# Side-chain replacements in a nanobody against a bacterial TIR domain protein

The target was a bacterial CD-NTase-associated protein 12/Pycsar effector protein TIR domain-containing protein, possibly just one domain of it.

Target sequence: MKSSDVKNVQRVLKVLYRARDLLPFLDDRKRQQAPRPENIRKVFIVHGRNDTLKVSVARLLEKVNLKPIILHEQPNLGRTIIEKFLDYSDVAFAVILLTGDDRGGPAQDPPEKYRLRARQNVILELGYFIRALGRKRVAAIYQQDVEIPSDYSGVLFIPHDESGIWQLRLAKEIRASGIRVDLNKL

Starting nanobody: QVQLVESGGGLVQAGGSLKVSCAASGRTSSIDIMAWFRQAPGKEREFVSGIDRDLNTEYADSVKGRFTISRDNTKNTVSLQMDSLKPEDTAVYYCAASSVISPILSDEELYSYWGQGTQVTVSS

A model of the two together, with the target as the first chain:
Amino acid sequence: MKSSDVKNVQRVLKVLYRARDLLPFLDDRKRQQAPRPENIRKVFIVHGRNDTLKVSVARLLEKVNLKPIILHEQPNLGRTIIEKFLDYSDVAFAVILLTGDDRGGPAQDPPEKYRLRARQNVILELGYFIRALGRKRVAAIYQQDVEIPSDYSGVLFIPHDESGIWQLRLAKEIRASGIRVDLNKL
Amino acid sequence: QVQLVESGGGLVQAGGSLKVSCAASGRTSSIDIMAWFRQAPGKEREFVSGIDRDLNTEYADSVKGRFTISRDNTKNTVSLQMDSLKPEDTAVYYCAASSVISPILSDEELYSYWGQGTQVTVSS
């Protein structure tokens, strides 16, 4: 087994352990509950390794008087890490950043045909917030050429463009979800 | 917008103590994370200590046990008590703040507001 194959297996195991730990917190009785009053301006940013995009989103949210939540954490398999994620996940909206952090594709394809895709932890957290907040309180921003998960139709996927149109599209989606946003501050 | 003004810097002998403070003004209700960074001549700016609105703290390894960060949410001030000072602590100390909520206070990119800095000089 090549060292890259060992690293890929270890990454998959980490994602599976995190998914297992999140399952108890995806109870249907708590799905799509309104956030507590102190959390109605909070927006969770789910991100991979691309620090520039998370900062750009955070600056946009601040401009419109929303409070960005950013968990920039090292990989960990402990329950304490899951509890920190859940402590911060009582929010009004979630923005998922789909950046080209990994390469992957069908197992039968040679590696040179693999495409850019978001980290698997980002995809797991996307699914978590869809269930916890509902599809209309979740949006994803994706970088060019990043593989987009097909199972999440109904969630708004916004291309990250150099012109900055993504900012208006994201702000409009947040407002459409019922959160007060003054678009004139853009 | 938020303005940050540092004070309390100066010259102190090695082994001594000094306290620097930072006062925030403007839209201070939006501030969540606050931190101290420092920059010595010819070096990159580095994280010293951070504190969030709930008073959770983080320290760089080089200052743990010697420096204590504190925050007064009513006065919108953050302070850094520096004890057992060493010549290598000599730097310009910058106050930083952001509306971002994060348990990782050491990530410089999270901070959108910066003060002008206050000089701390530790003589040997």
């Amino acid at each position: 087994m090549k060292s890259s194959d060992v690293k890929n297996v270890q990454r998959v195991l980490k994602v599976l352990y995190r998914a297992r730990d999140l399952l108890p917190f995806l109870d249907d009785r708590k799905r799509q509950q309104a956030p507590r009053p102190e959390n109605i301006r909070k927006v969770f940013i789910v991100h991979g390794r691309n620090d520039t995009l998370k900062v750009s989103v955070a600056r946009l949210l601040e401009k419109v008087n929303l409070k960005p939540i950013i968990l920039h954490e090292q990989p960990n398999l402990g329950r304490t890490i899951i509890e920190k994620f859940l402590d911060y996940s009582d929010v009004a909206f979630a923005v998922i950043l789909l950046t080209g952090d990994d390469r992957g594709g069908p197992a039968q394809d040679p590696p040179e045909k693999y495409r850019l895709r978001a980290r698997q932890n980002v995809i797991l957290e996307l699914g978590y917030f869809i269930r916890a907040l509902g599809r209309k309180r979740v949006a994803a921003i994706y970088q060019q050429d990043v593989e987009i998960p097909s199972d999440y139709s109904g969630v708004l996927f916004i291309p990250h463009d150099e012109s900055g149109i993504w900012q208006l599209r994201l702000a409009k989606e947040i407002r459409a979800s019922g959160i007060r946003v003054d678009l004139n501050k853009l | 917008q938020v303005q940050l003004v540092e004070s309390g810097g100066g010259l102190v002998q090695a082994g001594g103590s000094l306290k620097v403070s930072c006062a925030a003004s403007g839209r201070t209700s939006s501030i969540d994370i606050m931190a101290w960074f420092r920059q010595a001549p010819g070096k990159e700016r580095e994280f010293v200590s951070g504190i969030d609105r709930d008073l959770n703290t983080e320290y760089a390894d080089s200052v743990k046990g010697r420096f204590t960060i504190s925050r007064d949410n009513t006065k919108n001030t953050v302070s850094l008590q520096m004890d057992s000072l060493k010549p290598e602590d000599t730097a310009v100390y910058y106050c930083a703040a952001s509306s971002v909520i994060s348990p990782i206070l050491s990530d410089e990119e999270l901070y959108s507001y910066w003060g002008q800095g206050t000089q701390v000089t530790v003589s040997s």

The site combined a helical face (target D51 to K63) with a strand and its adjoining loops (N65 to H72), plus K42 and Y88. The binder reached it mainly through CDR3, with CDR1 near target N65 and K67. Numbering is sequential along each chain, with no antibody scheme applied.

All structures and outcomes here were computed, and none was tested experimentally.

## 1. D107E

Binder D107, in CDR3, formed a salt bridge with target K54. Set against the starting design, the D107E variant came out ahead in predicted affinity and became the reference, the design on which further trials were built and judged.

E107 kept the bridge and also reached target H72, packing against it and forming a hydrogen bond. The extra methylene probably let one acidic side chain serve both partners.

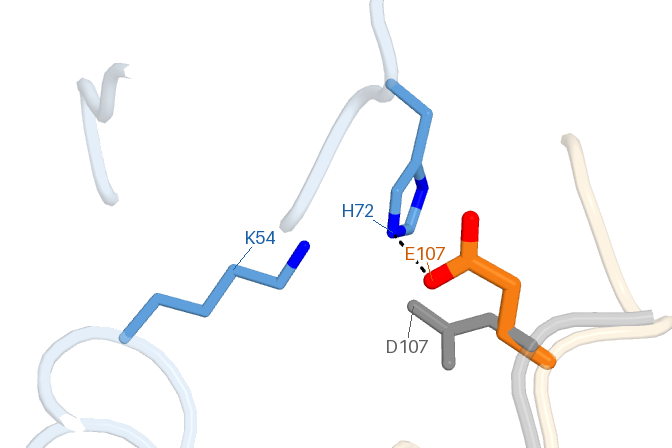
D107E beside target K54 and H72, with the old side chain gray, the new one orange and target residues blue. Each close-up shows one of several predicted models, with close polar atoms joined by dashes; only those that persist from model to model count as bonds in the text.

## 2. S102T and I104K

In CDR3, S102 hydrogen-bonded to the backbone of target I70, while I104 lay against target H72 and Q74. The computed verdict was improved binding, and both replacements were kept.

T102 preserved the hydrogen bond, and K104 touched H72 but not Q74. Binder E107 now sat near the like-charged target D51. Threonine's branch may have steadied the loop, but this trial alone could not apportion credit.

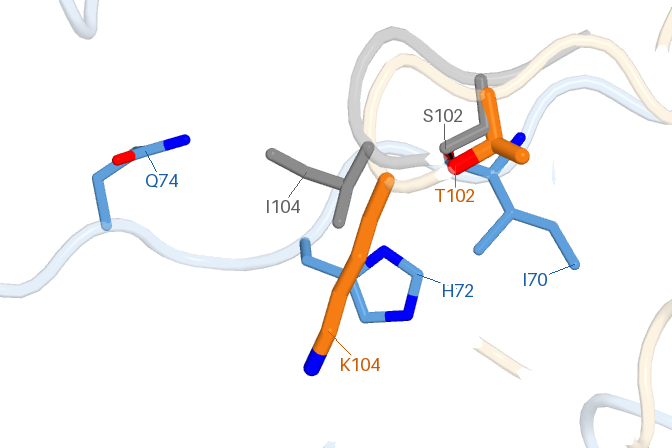
S102T and I104K with target I70, H72 and Q74.

## 3. R27W and V100I

R27 in CDR1 hydrogen-bonded to target N65 and lay near the positive target K185. V100 in CDR3 rested on target P68 and I70. Predicted binding moved in neither direction to speak of, so the reference stayed.

W27 only grazed N65. I100 added contacts with target A58 and E62, but binder L110 lost its packing on I70, and binder R53 approached the like-charged target K67. Gains and losses may have cancelled.

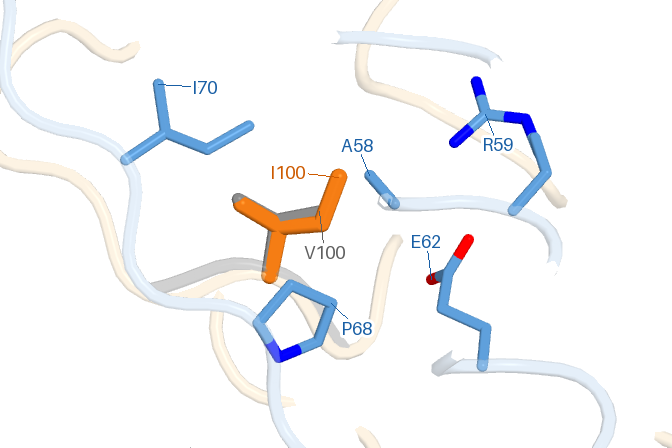
V100I among target A58, R59, E62, P68 and I70.

## 4. V100K

Binder V100 made nonpolar contacts with target P68 and I70. Following V100K, the nanobody was predicted to bind far more weakly than the reference, and the replacement was dropped.

The variant could not be placed reliably. Since isoleucine had seemed tolerable here, the likely problem was putting a long, charged side chain against a hydrophobic patch.

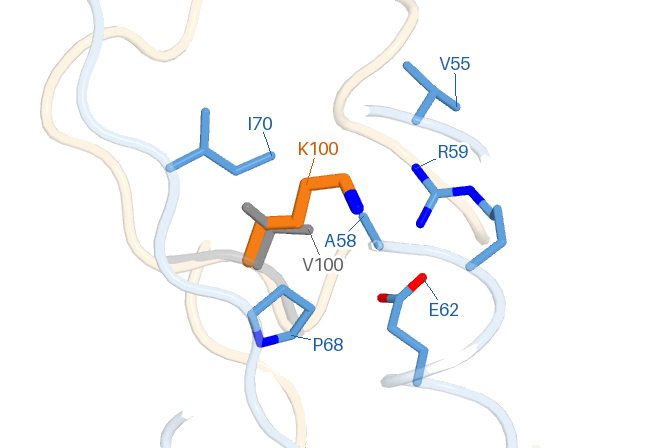
V100K laid onto the earlier design's pose, with target V55, A58, R59, E62, P68 and I70.

## 5. P103H

P103 in CDR3 nestled against target L71 and Y88. With histidine there, predicted affinity was severely compromised, so proline stayed.

No dependable binding geometry emerged. Proline offers a compact nonpolar ring and restrains the backbone, and the larger, more polar histidine presumably did neither job.

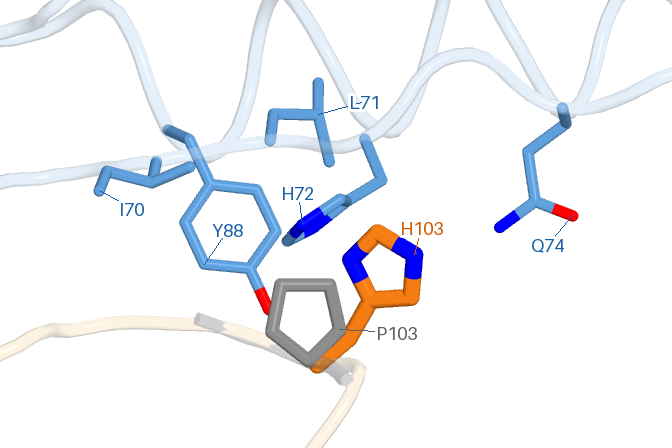
P103H overlaid on the earlier design's pose, near target L71, H72 and Y88.

## 6. D32E

D32 in CDR1 only brushed target K67. The D32E variant beat the reference in predicted affinity and took its place.

E32 packed against K67 and formed a salt bridge with it. As at position 107, a longer acid apparently reached a partner that aspartate could not engage well. Binder R53 in CDR2 also came near K67, a repulsion that E32 may have softened.

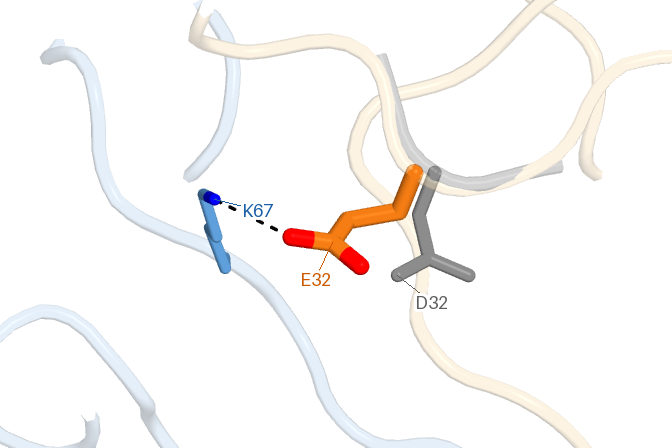
D32E next to target K67.

## 7. I101Y

I101 in CDR3 sat among target K42, K67, I69 and Y88, and its backbone hydrogen-bonded to that of target P68 and I70. The prediction for I101Y was greatly reduced binding, and it was discarded.

The modelled complex was too uncertain to read contacts from. A bulky phenol ring plausibly overfilled the space and disrupted the backbone pairing.

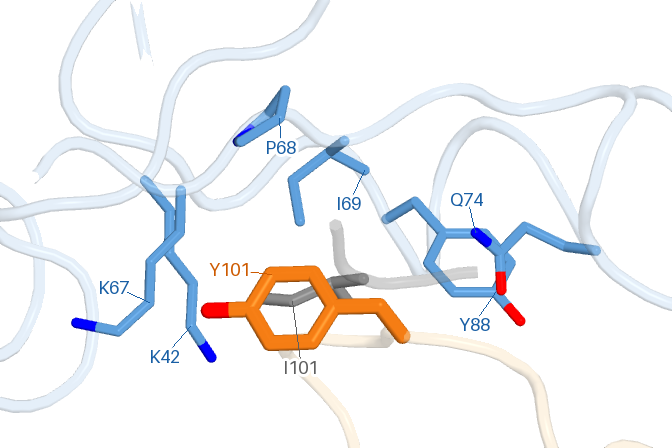
I101Y with target K42, K67, P68, I69, Q74 and Y88.

## 8. S98A and T102A

In CDR3, S98 made marginal contact with target E62, and T102 hydrogen-bonded to the backbone of target I70. Predicted binding went sharply downward, and neither replacement was kept.

There was no trustworthy pose. Losing the hydroxyl at 102 is a tempting explanation, but S98A could also have contributed.

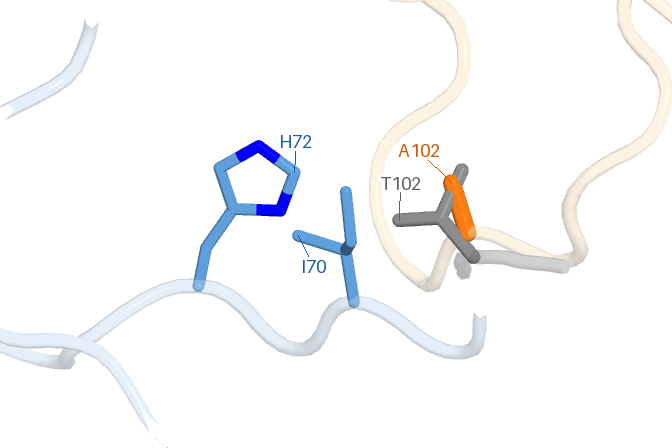
T102A laid onto the earlier design's pose, beside target I70 and H72.

## 9. S99H and K104N

S99 in CDR3 packed against target E62 and hydrogen-bonded to it through both backbone and side chain. Binder K104 leaned on target H72. After these replacements the nanobody was expected to bind more weakly, so the reference stood.

H99 kept the packing and backbone bond but lost the side-chain bond. N104 still touched H72, and binder S112 gained a hydrogen bond to target R59. Either histidine's bulk or the loss of lysine could have been responsible.

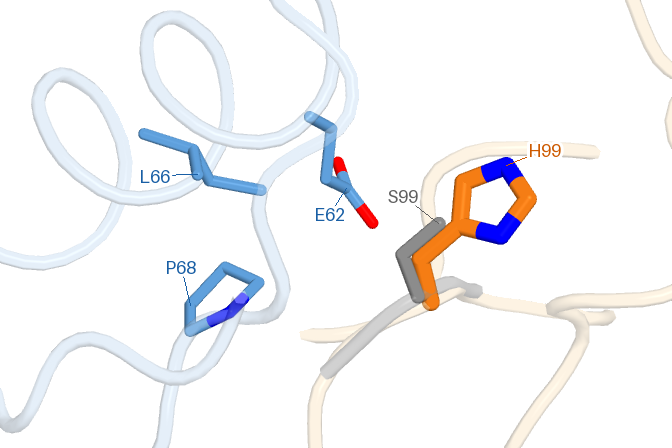
S99H with target E62, L66 and P68.

## 10. Y111S and Y113V

Late in CDR3, the backbone of Y111 hydrogen-bonded to target R59, and Y113 lay against target E62. Computed affinity was badly compromised, and both tyrosines were retained.

The variant had no convincing placement. The rings may have supported the loop's shape as well as its contact with the helix, though their separate roles remained unresolved.

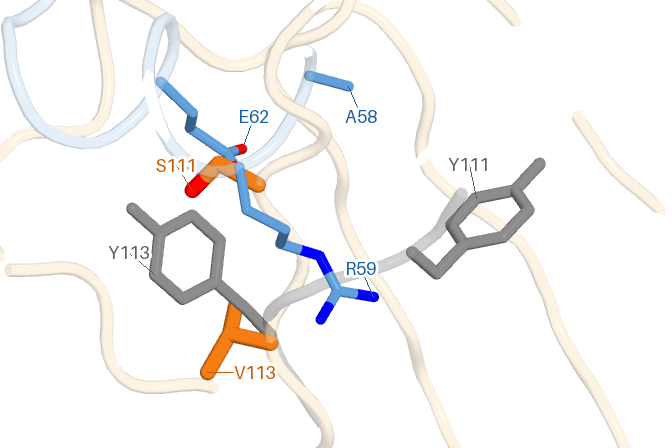
Y111S and Y113V overlaid on the earlier design's pose, with target A58, R59 and E62.

## 11. S99A

Binder S99 engaged target E62 through its hydroxyl, its backbone and close packing. The S99A variant came out about even with the reference in predicted affinity and was not adopted.

A99 retained the backbone bond and the packing, suggesting that the hydroxyl was dispensable. Its loss was therefore unlikely to explain trial 9 by itself.

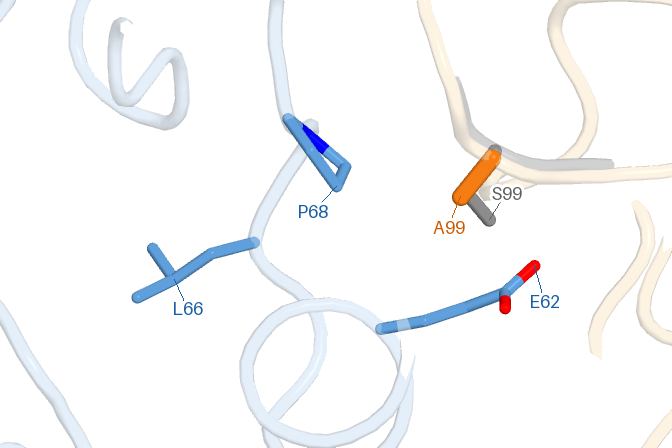
S99A beside target E62, L66 and P68.

## 12. S99V

The same binder serine, hydrogen-bonded to target E62, was next changed to valine. The computed verdict was much weaker binding, and serine remained.

V99 still touched E62 but made neither hydrogen bond. Binder S112 also came off target R59, and binder E109 moved away from target D51. Given alanine's result, valine's branching probably displaced the backbone from its bonding position.

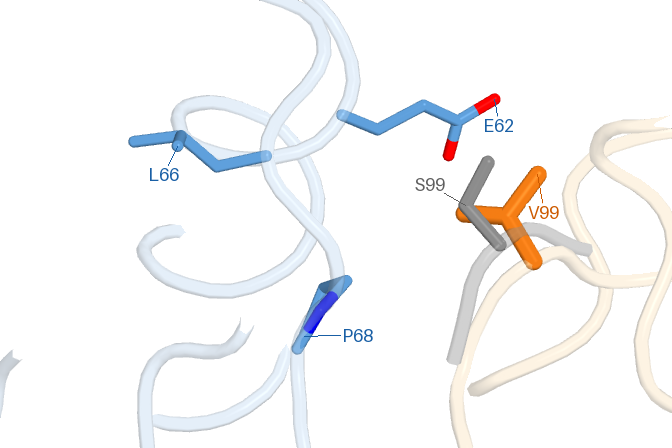
S99V near target E62, L66 and P68.

## 13. L110W

L110 in CDR3 only skimmed target K54, V55 and I70. With tryptophan there, predicted binding declined, and the reference was unchanged.

W110 packed against those same residues, but the salt bridge between binder E107 and target K54 disappeared. The added packing apparently did not repay that loss.

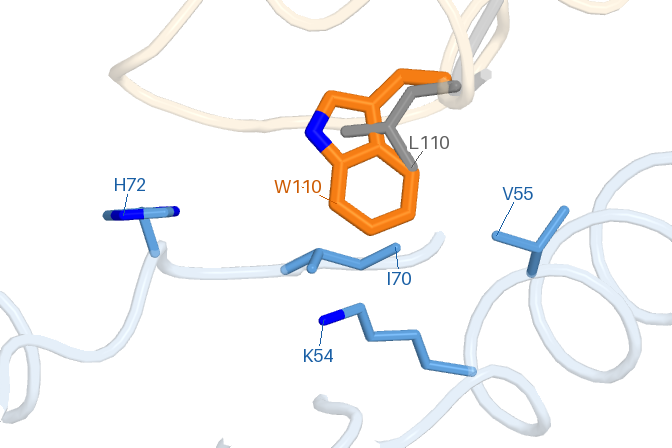
L110W among target K54, V55, I70 and H72.

## 14. T102S

Binder T102, hydrogen-bonded to the backbone of target I70, was returned to serine. The resulting nanobody was predicted to bind more weakly, so threonine was kept.

S102 made the same bond and binder L110 gained contact with target H72, but binder E107 lost its bridge to target K54. This trial isolated threonine's methyl group, which may have helped hold the loop in position.

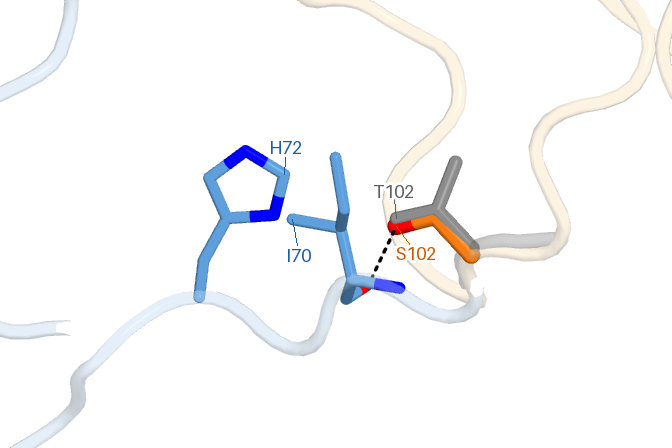
T102S with target I70 and H72.

## 15. S112N

S112 in CDR3 rested against target R59 and hydrogen-bonded to target E62. Modelled affinity for S112N was heavily impaired, and the replacement was rejected.

N112 kept both interactions, while binder E109 lost its backbone hydrogen bond to R59. The larger side chain may have nudged the loop, but the contacts hardly explain so large a drop.

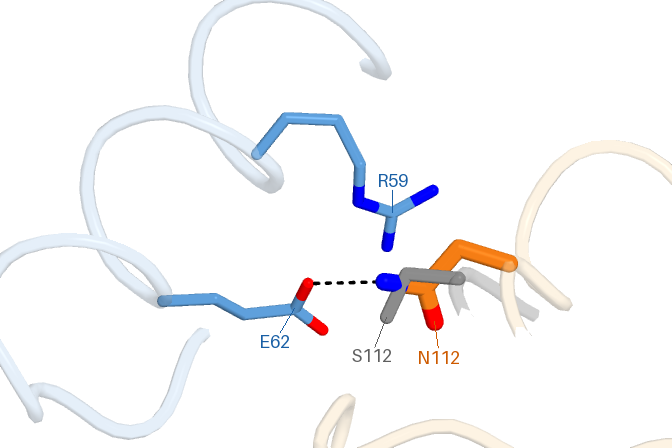
S112N beside target R59 and E62.

## The final design and what the predictions favor

The best design came from trial 6 and carried D32E, S102T, I104K and D107E. Its modelled interface was confident, and its predicted binding was far better than that of the start.

Final sequence: QVQLVESGGGLVQAGGSLKVSCAASGRTSSIEIMAWFRQAPGKEREFVSGIDRDLNTEYADSVKGRFTISRDNTKNTVSLQMDSLKPEDTAVYYCAASSVITPKLSEEELYSYWGQGTQVTVSS

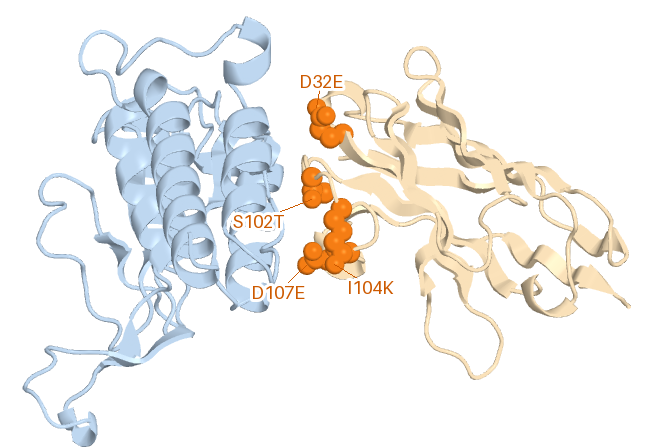
The whole final complex, with the target pale blue, the binder pale orange and side chains that differ from the start as orange spheres.

The predictions favor a CDR3 whose backbone pairs with target P68 and I70. On the binder, that means an aliphatic residue at 100, isoleucine at 101, threonine at 102 and proline at 103. Around this core, they favor glutamate over aspartate at binder 32, facing target K67, and at binder 107, facing target K54 and H72. Binder K104 was carried along, but its own contribution was never isolated.

Against target R59 and E62, the predictions favor small binder residues, serine or alanine at 99 and serine at 112, with the tyrosine pair at 111 and 113 left in place. They argue against lysine at 100, branching at 99, removing the hydroxyls at 98 and 102 together, and added bulk at 101, 103, 110 or 112.